Student: The target is a thioesterase from Bacteroidota, possibly just one domain of it. Its site is mostly β-strands, bordered by helices and loops, and the binder is a 64-residue minibinder.

Target sequence: MISFIKQVEVRWSDMDPNFHLRHSVYYDWGAYLRLSFLSEHALTPAVMQQLHFGPILFREECVFKREIVFGDIVTVDVAVSKSRRDMSRWSMVHQVWKNKDTLSAVITVDGAWLDTRIRKLAVPPPNIQSVFEIIPKTENFEWTD

Starting binder: GEEEVEMRHRRYIDPDGGLGEVIEPVLSPEERKAYDDAFWEAIDQAAEQGYDFSNAEGLSVFLN

Here is the predicted structure of the unmutated complex.
Amino acid sequence: MISFIKQVEVRWSDMDPNFHLRHSVYYDWGAYLRLSFLSEHALTPAVMQQLHFGPILFREECVFKREIVFGDIVTVDVAVSKSRRDMSRWSMVHQVWKNKDTLSAVITVDGAWLDTRIRKLAVPPPNIQSVFEIIPKTENFEWTD
Amino acid sequence: GEEEVEMRHRRYIDPDGGLGEVIEPVLSPEERKAYDDAFWEAIDQAAEQGYDFSNAEGLSVFLN
């Protein structure tokens, strides 16, 4: 299994008054991982804008397992857990690890591709499909159709 | 441990731009399947009806 993993910053300003990481920060990390993967494979925001296609999320969820505190070394990954064969609907998972050995949280996002010209969900074009198909898959990956 | 109920967070953005969130127990496998099936059916129905997803209230656009 090939993984795509990034270290992320834990900033003091990310903490709530009780010194816990704000929940929104987890989702920002997820978005960062997804955009980073696409961008590193030449599907940058500028390219997606030129293609008139972009990913869109409908819902996201985070299961918290261990707290993150200021000073922790945090990494986040991305993998596709579910997809239609035409890639029009998909789910991704992000594992959040702290200090290399502790699974801190698991983020699940559910999304699709949006044709921004007509503002409708659509099957992405081949050059988006070629990038999407190389996103790592979870071991329990499944097709939904 | 095994008796402890895992919790999940879900978030949403209300029309006024405020951030809302809920913390609730993680769903069982059967509950998760029902939840996911209902969700995707609703999305597919909205798409079939011509819903403008780029104009969806904050959640979907914000989460992109």
């Amino acid at each position: 299994m090939i993984s795509f993993i990034k270290q992320v910053e834990v900033r003091w300003s990310d903490m709530d008054p009780n010194f816990h990481l704000r929940h929104s920060v987890y989702y920002d990390w997820g978005a960062y991982l997804r955009l980073s993967f696409l961008s590193e494979h030449a599907l940058t925001p500028a390219v997606m804008q030129q293609l008139h296609f972009g990913p869109i999320l409908f819902r996201e969820e985070c299961v918290f397992k261990r707290e993150i505190v200021f000073g922790d070394i945090v990494t986040v990954d991305v993998a596709v857990s579910k997809s239609r064969r035409d890639m029009s609907r998909w789910s991704m998972v992000h594992q959040v690890w702290k200090n290399k050995d502790t699974l801190s949280a698991v983020i699940t996002v559910d999304g699709a591709w949006l044709d921004t010209r007509i503002r409708k969900l659509a099957v992405p074009p081949p050059n988006i499909q070629s990038v999407f198909e190389i996103i790592p898959k979870t071991e329990n990956f499944e097709w939904t159709d | 441990g095994e008796e402890e109920v895992e919790m999940r967070h879900r978030r949403y953005i209300d029309p006024d731009g405020g951030l809302g969130e809920v913390i609730e127990p993680v769903l069982s496998p059967e509950e998760r399947k029902a939840y996911d099936d209902a969700f995707w059916e609703a999305i597919d129905q909205a798409a079939e009806q011509g819903y403008d997803f780029s104009n969806a209230e904050g959640l979907s656009v914000f989460l992109n």

How do they meet?

Tutor: A binder strand carrying H9 and R11 runs beside the target strand around C62. A binder helix presents F39, W40 and I43 to target F58, and the following loop brings F53 to target F58 and L121. All structures here, and the direction of every change in binding, come from computation, with no measurement to confirm them.

Student: Each mutant builds on the current lead, initially the starting binder. What do F39Y and F53I do?

Tutor: Predicted affinity falls. Both original phenylalanines touch target F58, with binder F39 also meeting target R59. Adding a hydroxyl to one ring and removing the other may disturb that greasy contact, but the mutant cannot be placed reliably, and the two effects cannot be separated.

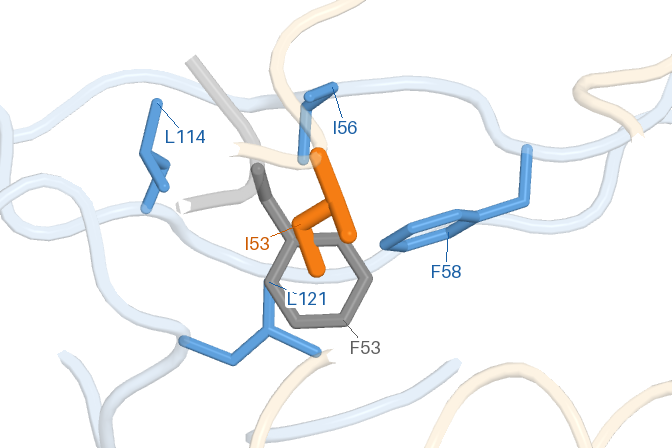
F53I near target I56, F58, L114 and L121, with the old side chain gray, the new one orange and target residues blue. Throughout, dashed lines are the polar contacts of just the one model drawn; only those that persist from model to model count as bonds in the text.

Student: What about R8Q with G18E?

Tutor: The pair is predicted to stabilize the complex and gives us the current lead. Binder position 8 trades a salt bridge with target E61 for contact with target V63. Binder R10 takes over that bridge, and binder M7 gains a backbone hydrogen bond to target F64, suggesting better strand pairing. Position 18, on the second binder strand, has no lasting target contact either way, though it could act indirectly.

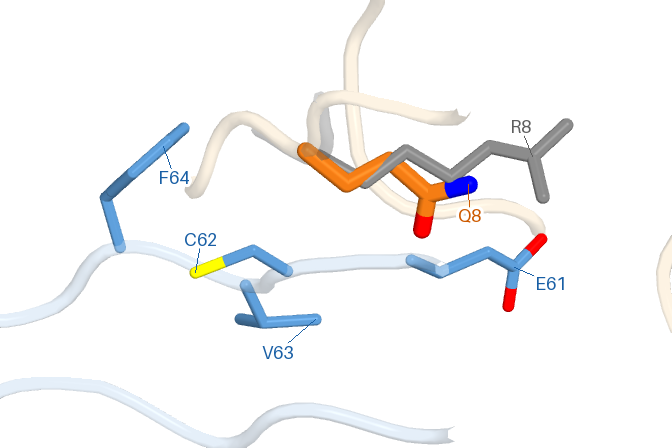
R8Q beside target E61, C62, V63 and F64.

Student: And R10K, on the first strand?

Tutor: Computed binding goes down. Lysine still touches target E61 but loses the salt bridge and the contact with target R59, and binder M7 loses its backbone bond. Positive charge alone seems insufficient; arginine's longer reach and broad tip probably matter.

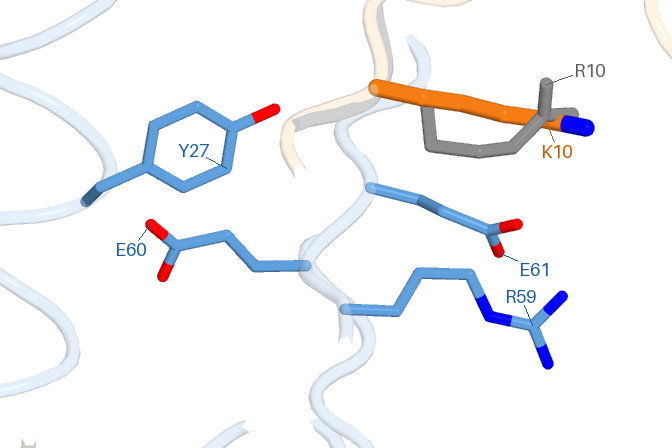
R10K with target Y27, R59, E60 and E61.

Student: How do R10Y and F53L fare?

Tutor: Predicted affinity is far lower. Tyrosine cannot replace arginine's salt bridge to target E61, and leucine lacks the ring that lies against target F58 and L121. Either could hurt, but there is no dependable model of the new contacts.

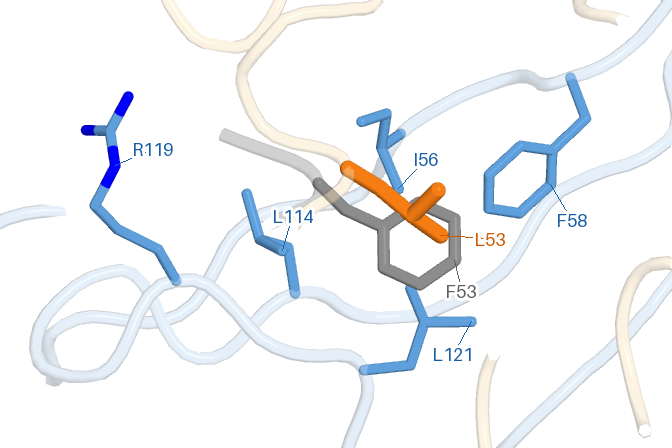
F53L among target I56, F58, L114, R119 and L121.

Student: What happens with F39I and F62Y?

Tutor: Predicted affinity rises, and both are carried forward. Binder position 39 shifts from target F58 and R59 to D110, while neighboring binder W40 leaves target F58 for K82, S83 and W90. In the binder loop, Y62 keeps contact with target L57 but gives up R34 and P55. The smaller isoleucine may let the tryptophan settle better, although neither substitution is tested alone.

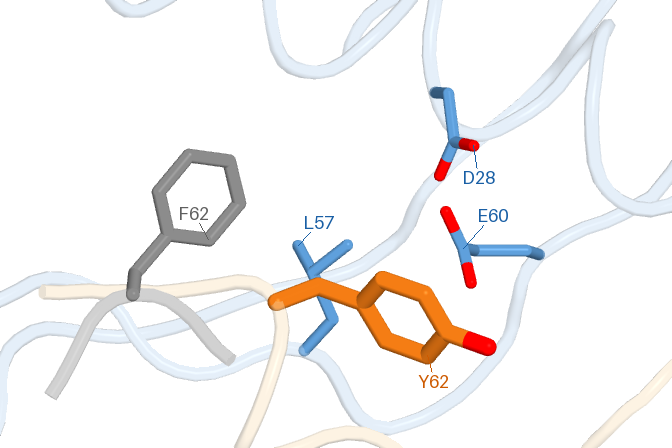
F62Y near target D28, L57 and E60, with the old binder laid onto the new pose.

Student: Suppose we combine G1D, R11E, R32W and Y62M?

Tutor: They are predicted to destabilize the complex greatly, and no trustworthy arrangement emerges. In the current lead, binder R11 and R32 form salt bridges with target E60 and E61, binder Y62 touches target L57, and binder G1 has no regular partner. Removing both bridges and aiming an acid at target E60 is a plausible cause, but only an inference.

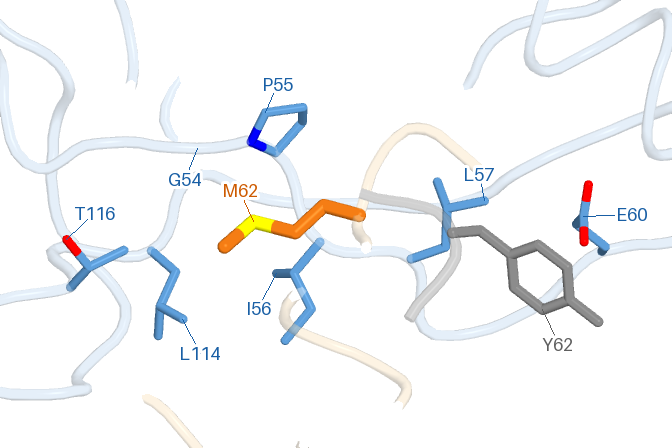
Y62M with target G54, P55, I56, L57, E60, L114 and T116.

Student: What does H9L do alone?

Tutor: Predicted affinity decreases sharply. Leucine still nestles against target H23, Y27 and F64 and keeps the strand's backbone bonds, but histidine's side-chain hydrogen bond to target Y27 disappears. Binder R11, I23 and V26 lose contacts too. This spot apparently needs a polar ring, not just bulk.

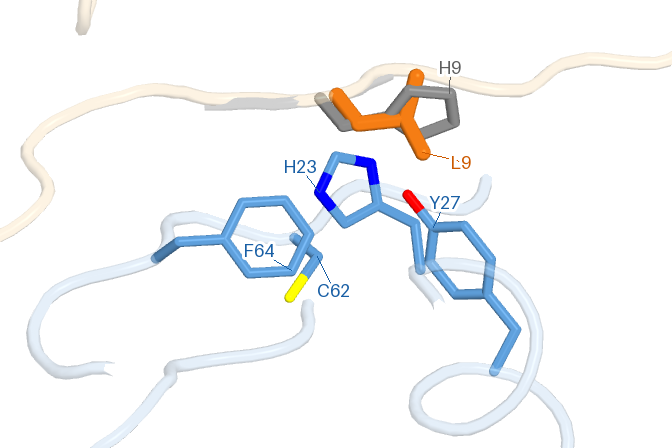
H9L amid target H23, Y27, C62 and F64.

Student: And Q8E, R11A, A47I and L59I together?

Tutor: Computed binding goes down steeply, with the binder's placement uncertain. Alanine cannot bridge to target E60, and binder E8 would put an acid near target E61. Isoleucine at helix position 47 might crowd target L121, while the binder's original L59 only grazes target L57. None can be singled out.

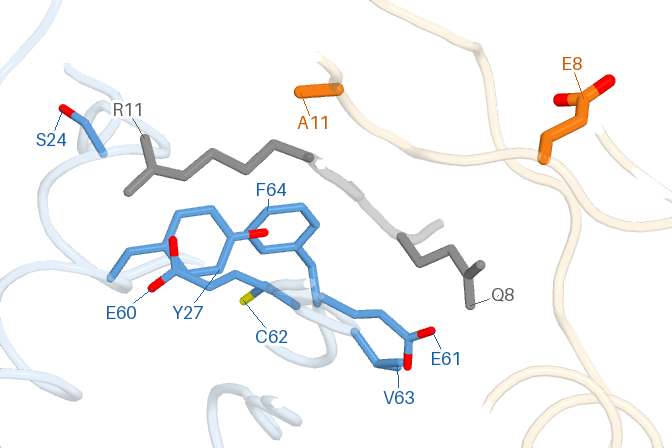
R11A and Q8E near target S24, Y27 and E60 through F64, with the mutant laid onto the earlier design's pose.

Student: What about M7Q?

Tutor: Predicted affinity is lower. Both residues make the same backbone hydrogen bond from the binder strand to target F64, so the contacts do not explain this result.

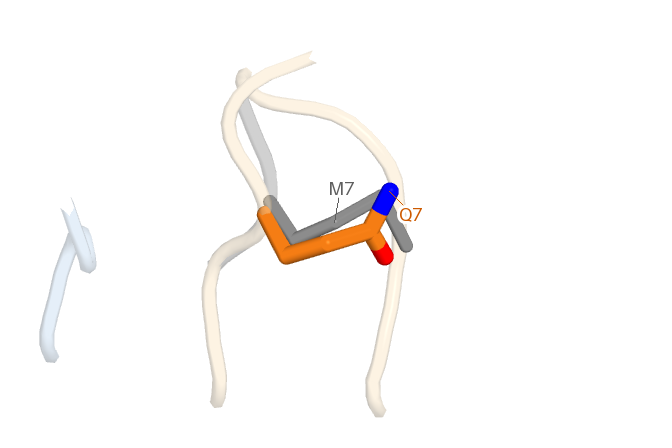
M7Q, with no target residue close enough to be drawn.

Student: How about E6W with M7Y?

Tutor: This mutant is predicted to destabilize the complex. Binder Y7 adds a hydrogen bond to target H23 and rests against H23 and F64. However, binder position 6 exchanges its salt bridge to target K65 for simple contact, and binder H9 loses touch with target F64. Those losses may outweigh the gains, which include new polar contacts from binder E2 and V5.

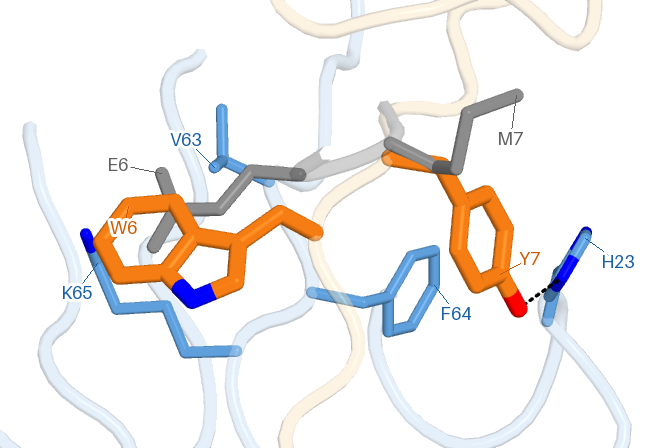
M7Y and E6W beside target H23, V63, F64 and K65.

Student: What comes of the loop substitutions F53P and L63F?

Tutor: Predicted affinity decreases. In the current lead, binder F53 spans target I56, F58, L114, R119 and L121, with a backbone hydrogen bond to R119. Proline, smaller and lacking a backbone NH, retains only I56 and L114. Binder position 63 keeps target P55 but loses I56, so both changes may contribute.

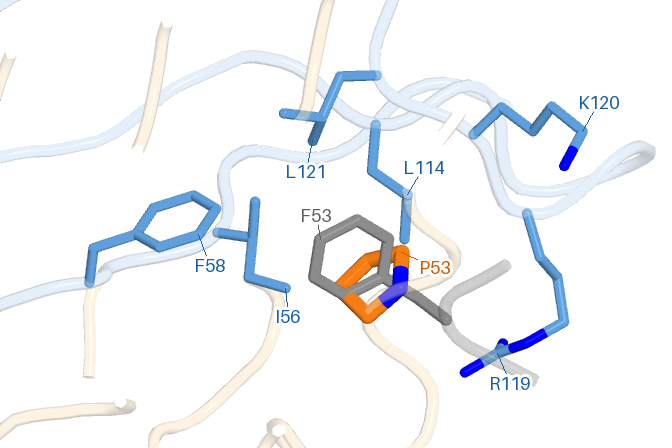
F53P with target I56, F58, L114, R119, K120 and L121.

Student: And A46F, in the helix?

Tutor: Computed binding goes up, making this the current lead. Alanine only brushes target L121, whereas phenylalanine reaches target F58. Binder I13 also comes against that ring, and binder R32 gains a hydrogen bond to target T108. Covering the target's hydrophobic ring more fully is the likely benefit.

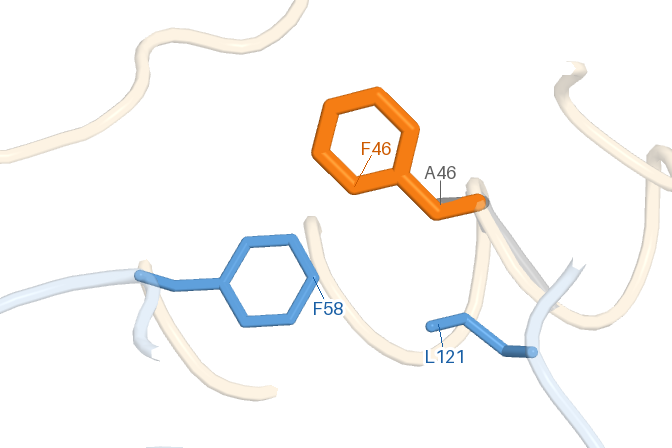
A46F next to target F58 and L121.

Student: What do E6D, V26S, D36N and F53M give?

Tutor: Predicted affinity falls a long way. Binder D6 loses the salt bridge to target K65, and binder S26 scarcely reaches target V63. Binder N36 offers target R59 a hydrogen bond in place of a salt bridge, while binder M53 misses target I56 and L121. Several weakened contacts probably add up.

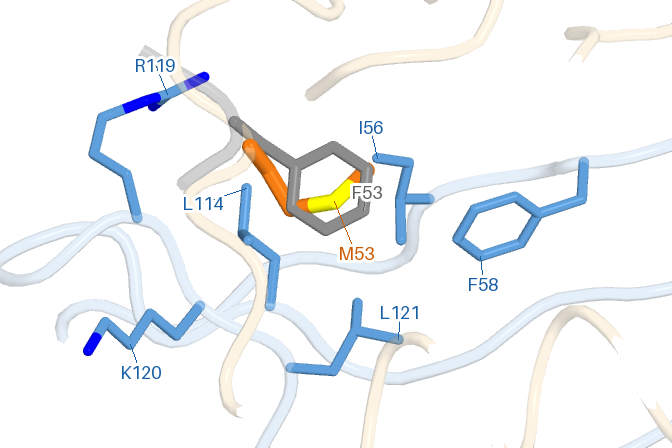
F53M among target I56, F58, L114, R119, K120 and L121.

Student: What about F53L by itself?

Tutor: Predicted affinity is lower than for the current lead. Leucine merely skims target I56, L114 and R119, losing F58, L121 and the backbone bond. With the position isolated, we can infer that hydrophobicity is not enough: this pocket seems to suit a broad, flat ring.

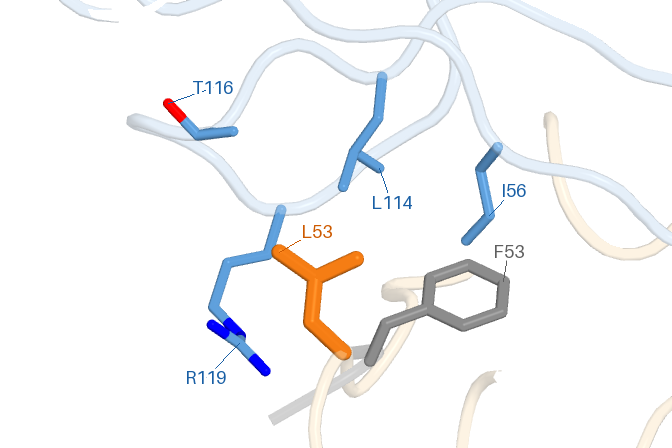
F53L near target I56, L114, T116 and R119, with the old binder laid onto the new pose.

Student: How do I23F, S28T, R32Q and Y35F turn out?

Tutor: Predicted affinity increases, and the set joins the current lead. On the second binder strand, F23 keeps target H23 and adds F64. Binder Q32 hydrogen-bonds to target E61, giving up the salt bridge and the T108 bond but removing a positive charge near target R59. Binder F35 still leans on that arginine, and binder position 28 still makes no persistent contact. Better packing and less repulsion could both help; their shares are unknown.

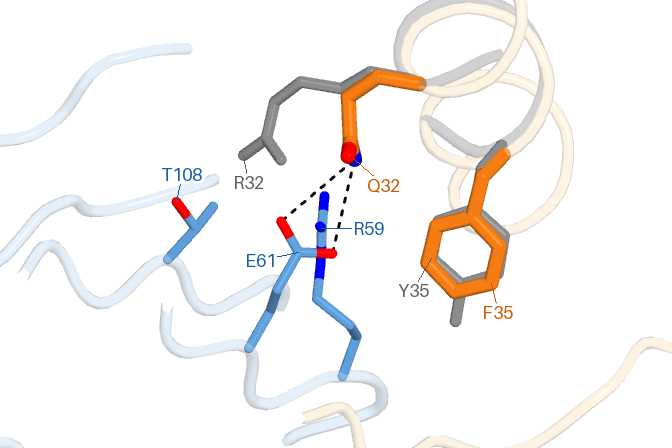
R32Q and Y35F with target R59, E61 and T108.

Student: And F23L, V26T, F35Y and F53V?

Tutor: Together they are predicted to destabilize the complex. Binder L23 loses target F64, and binder V53 loses target I56, F58 and L121. Binder T26 and Y35 keep their target partners, V63 and R59. The lost ring contacts probably cost more than binder R10 recovers by bridging to target E61 again.

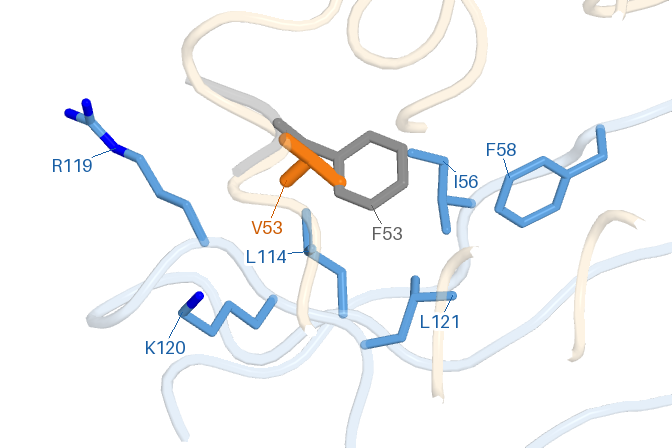
F53V beside target I56, F58, L114, R119, K120 and L121.

Student: Which design comes out best overall?

Tutor: The one carrying R8Q, G18E, I23F, S28T, R32Q, Y35F, F39I, A46F and F62Y. Its predicted affinity is far higher than the starting binder's, and its interface is modelled with confidence.

Final binder: GEEEVEMQHRRYIDPDGELGEVFEPVLTPEEQKAFDDAIWEAIDQFAEQGYDFSNAEGLSVYLN

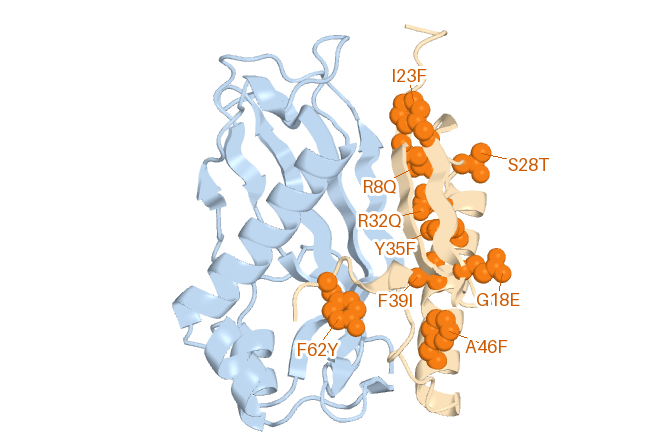
The whole final complex, with the target pale blue, the binder pale orange and side chains that differ from the start as orange spheres.

Student: So what does this target want from a binder?

Tutor: The predictions favor a binder strand that pairs its backbone with target F58, E60, C62 and F64. Along it, they prefer H9 for its hydrogen bond to target Y27, arginine over lysine at 10 and, for unclear reasons, methionine at 7. They also favor aromatic cover for target F58, from binder F46 and from binder F53, which fills the pocket beside target I56, L114 and L121.

Evidence from combined substitutions is less direct. It supports binder F23 against target H23 and F64, neutral glutamines at binder positions 8 and 32, and binder I39 beside the extensively packed W40. It also favors keeping the salt bridges from binder E6, R11 and D36 to target K65, E60 and R59, respectively. The predictions discourage smaller, nonaromatic side chains at binder position 53, a purely greasy one at 9, and new acids facing target E60 and E61.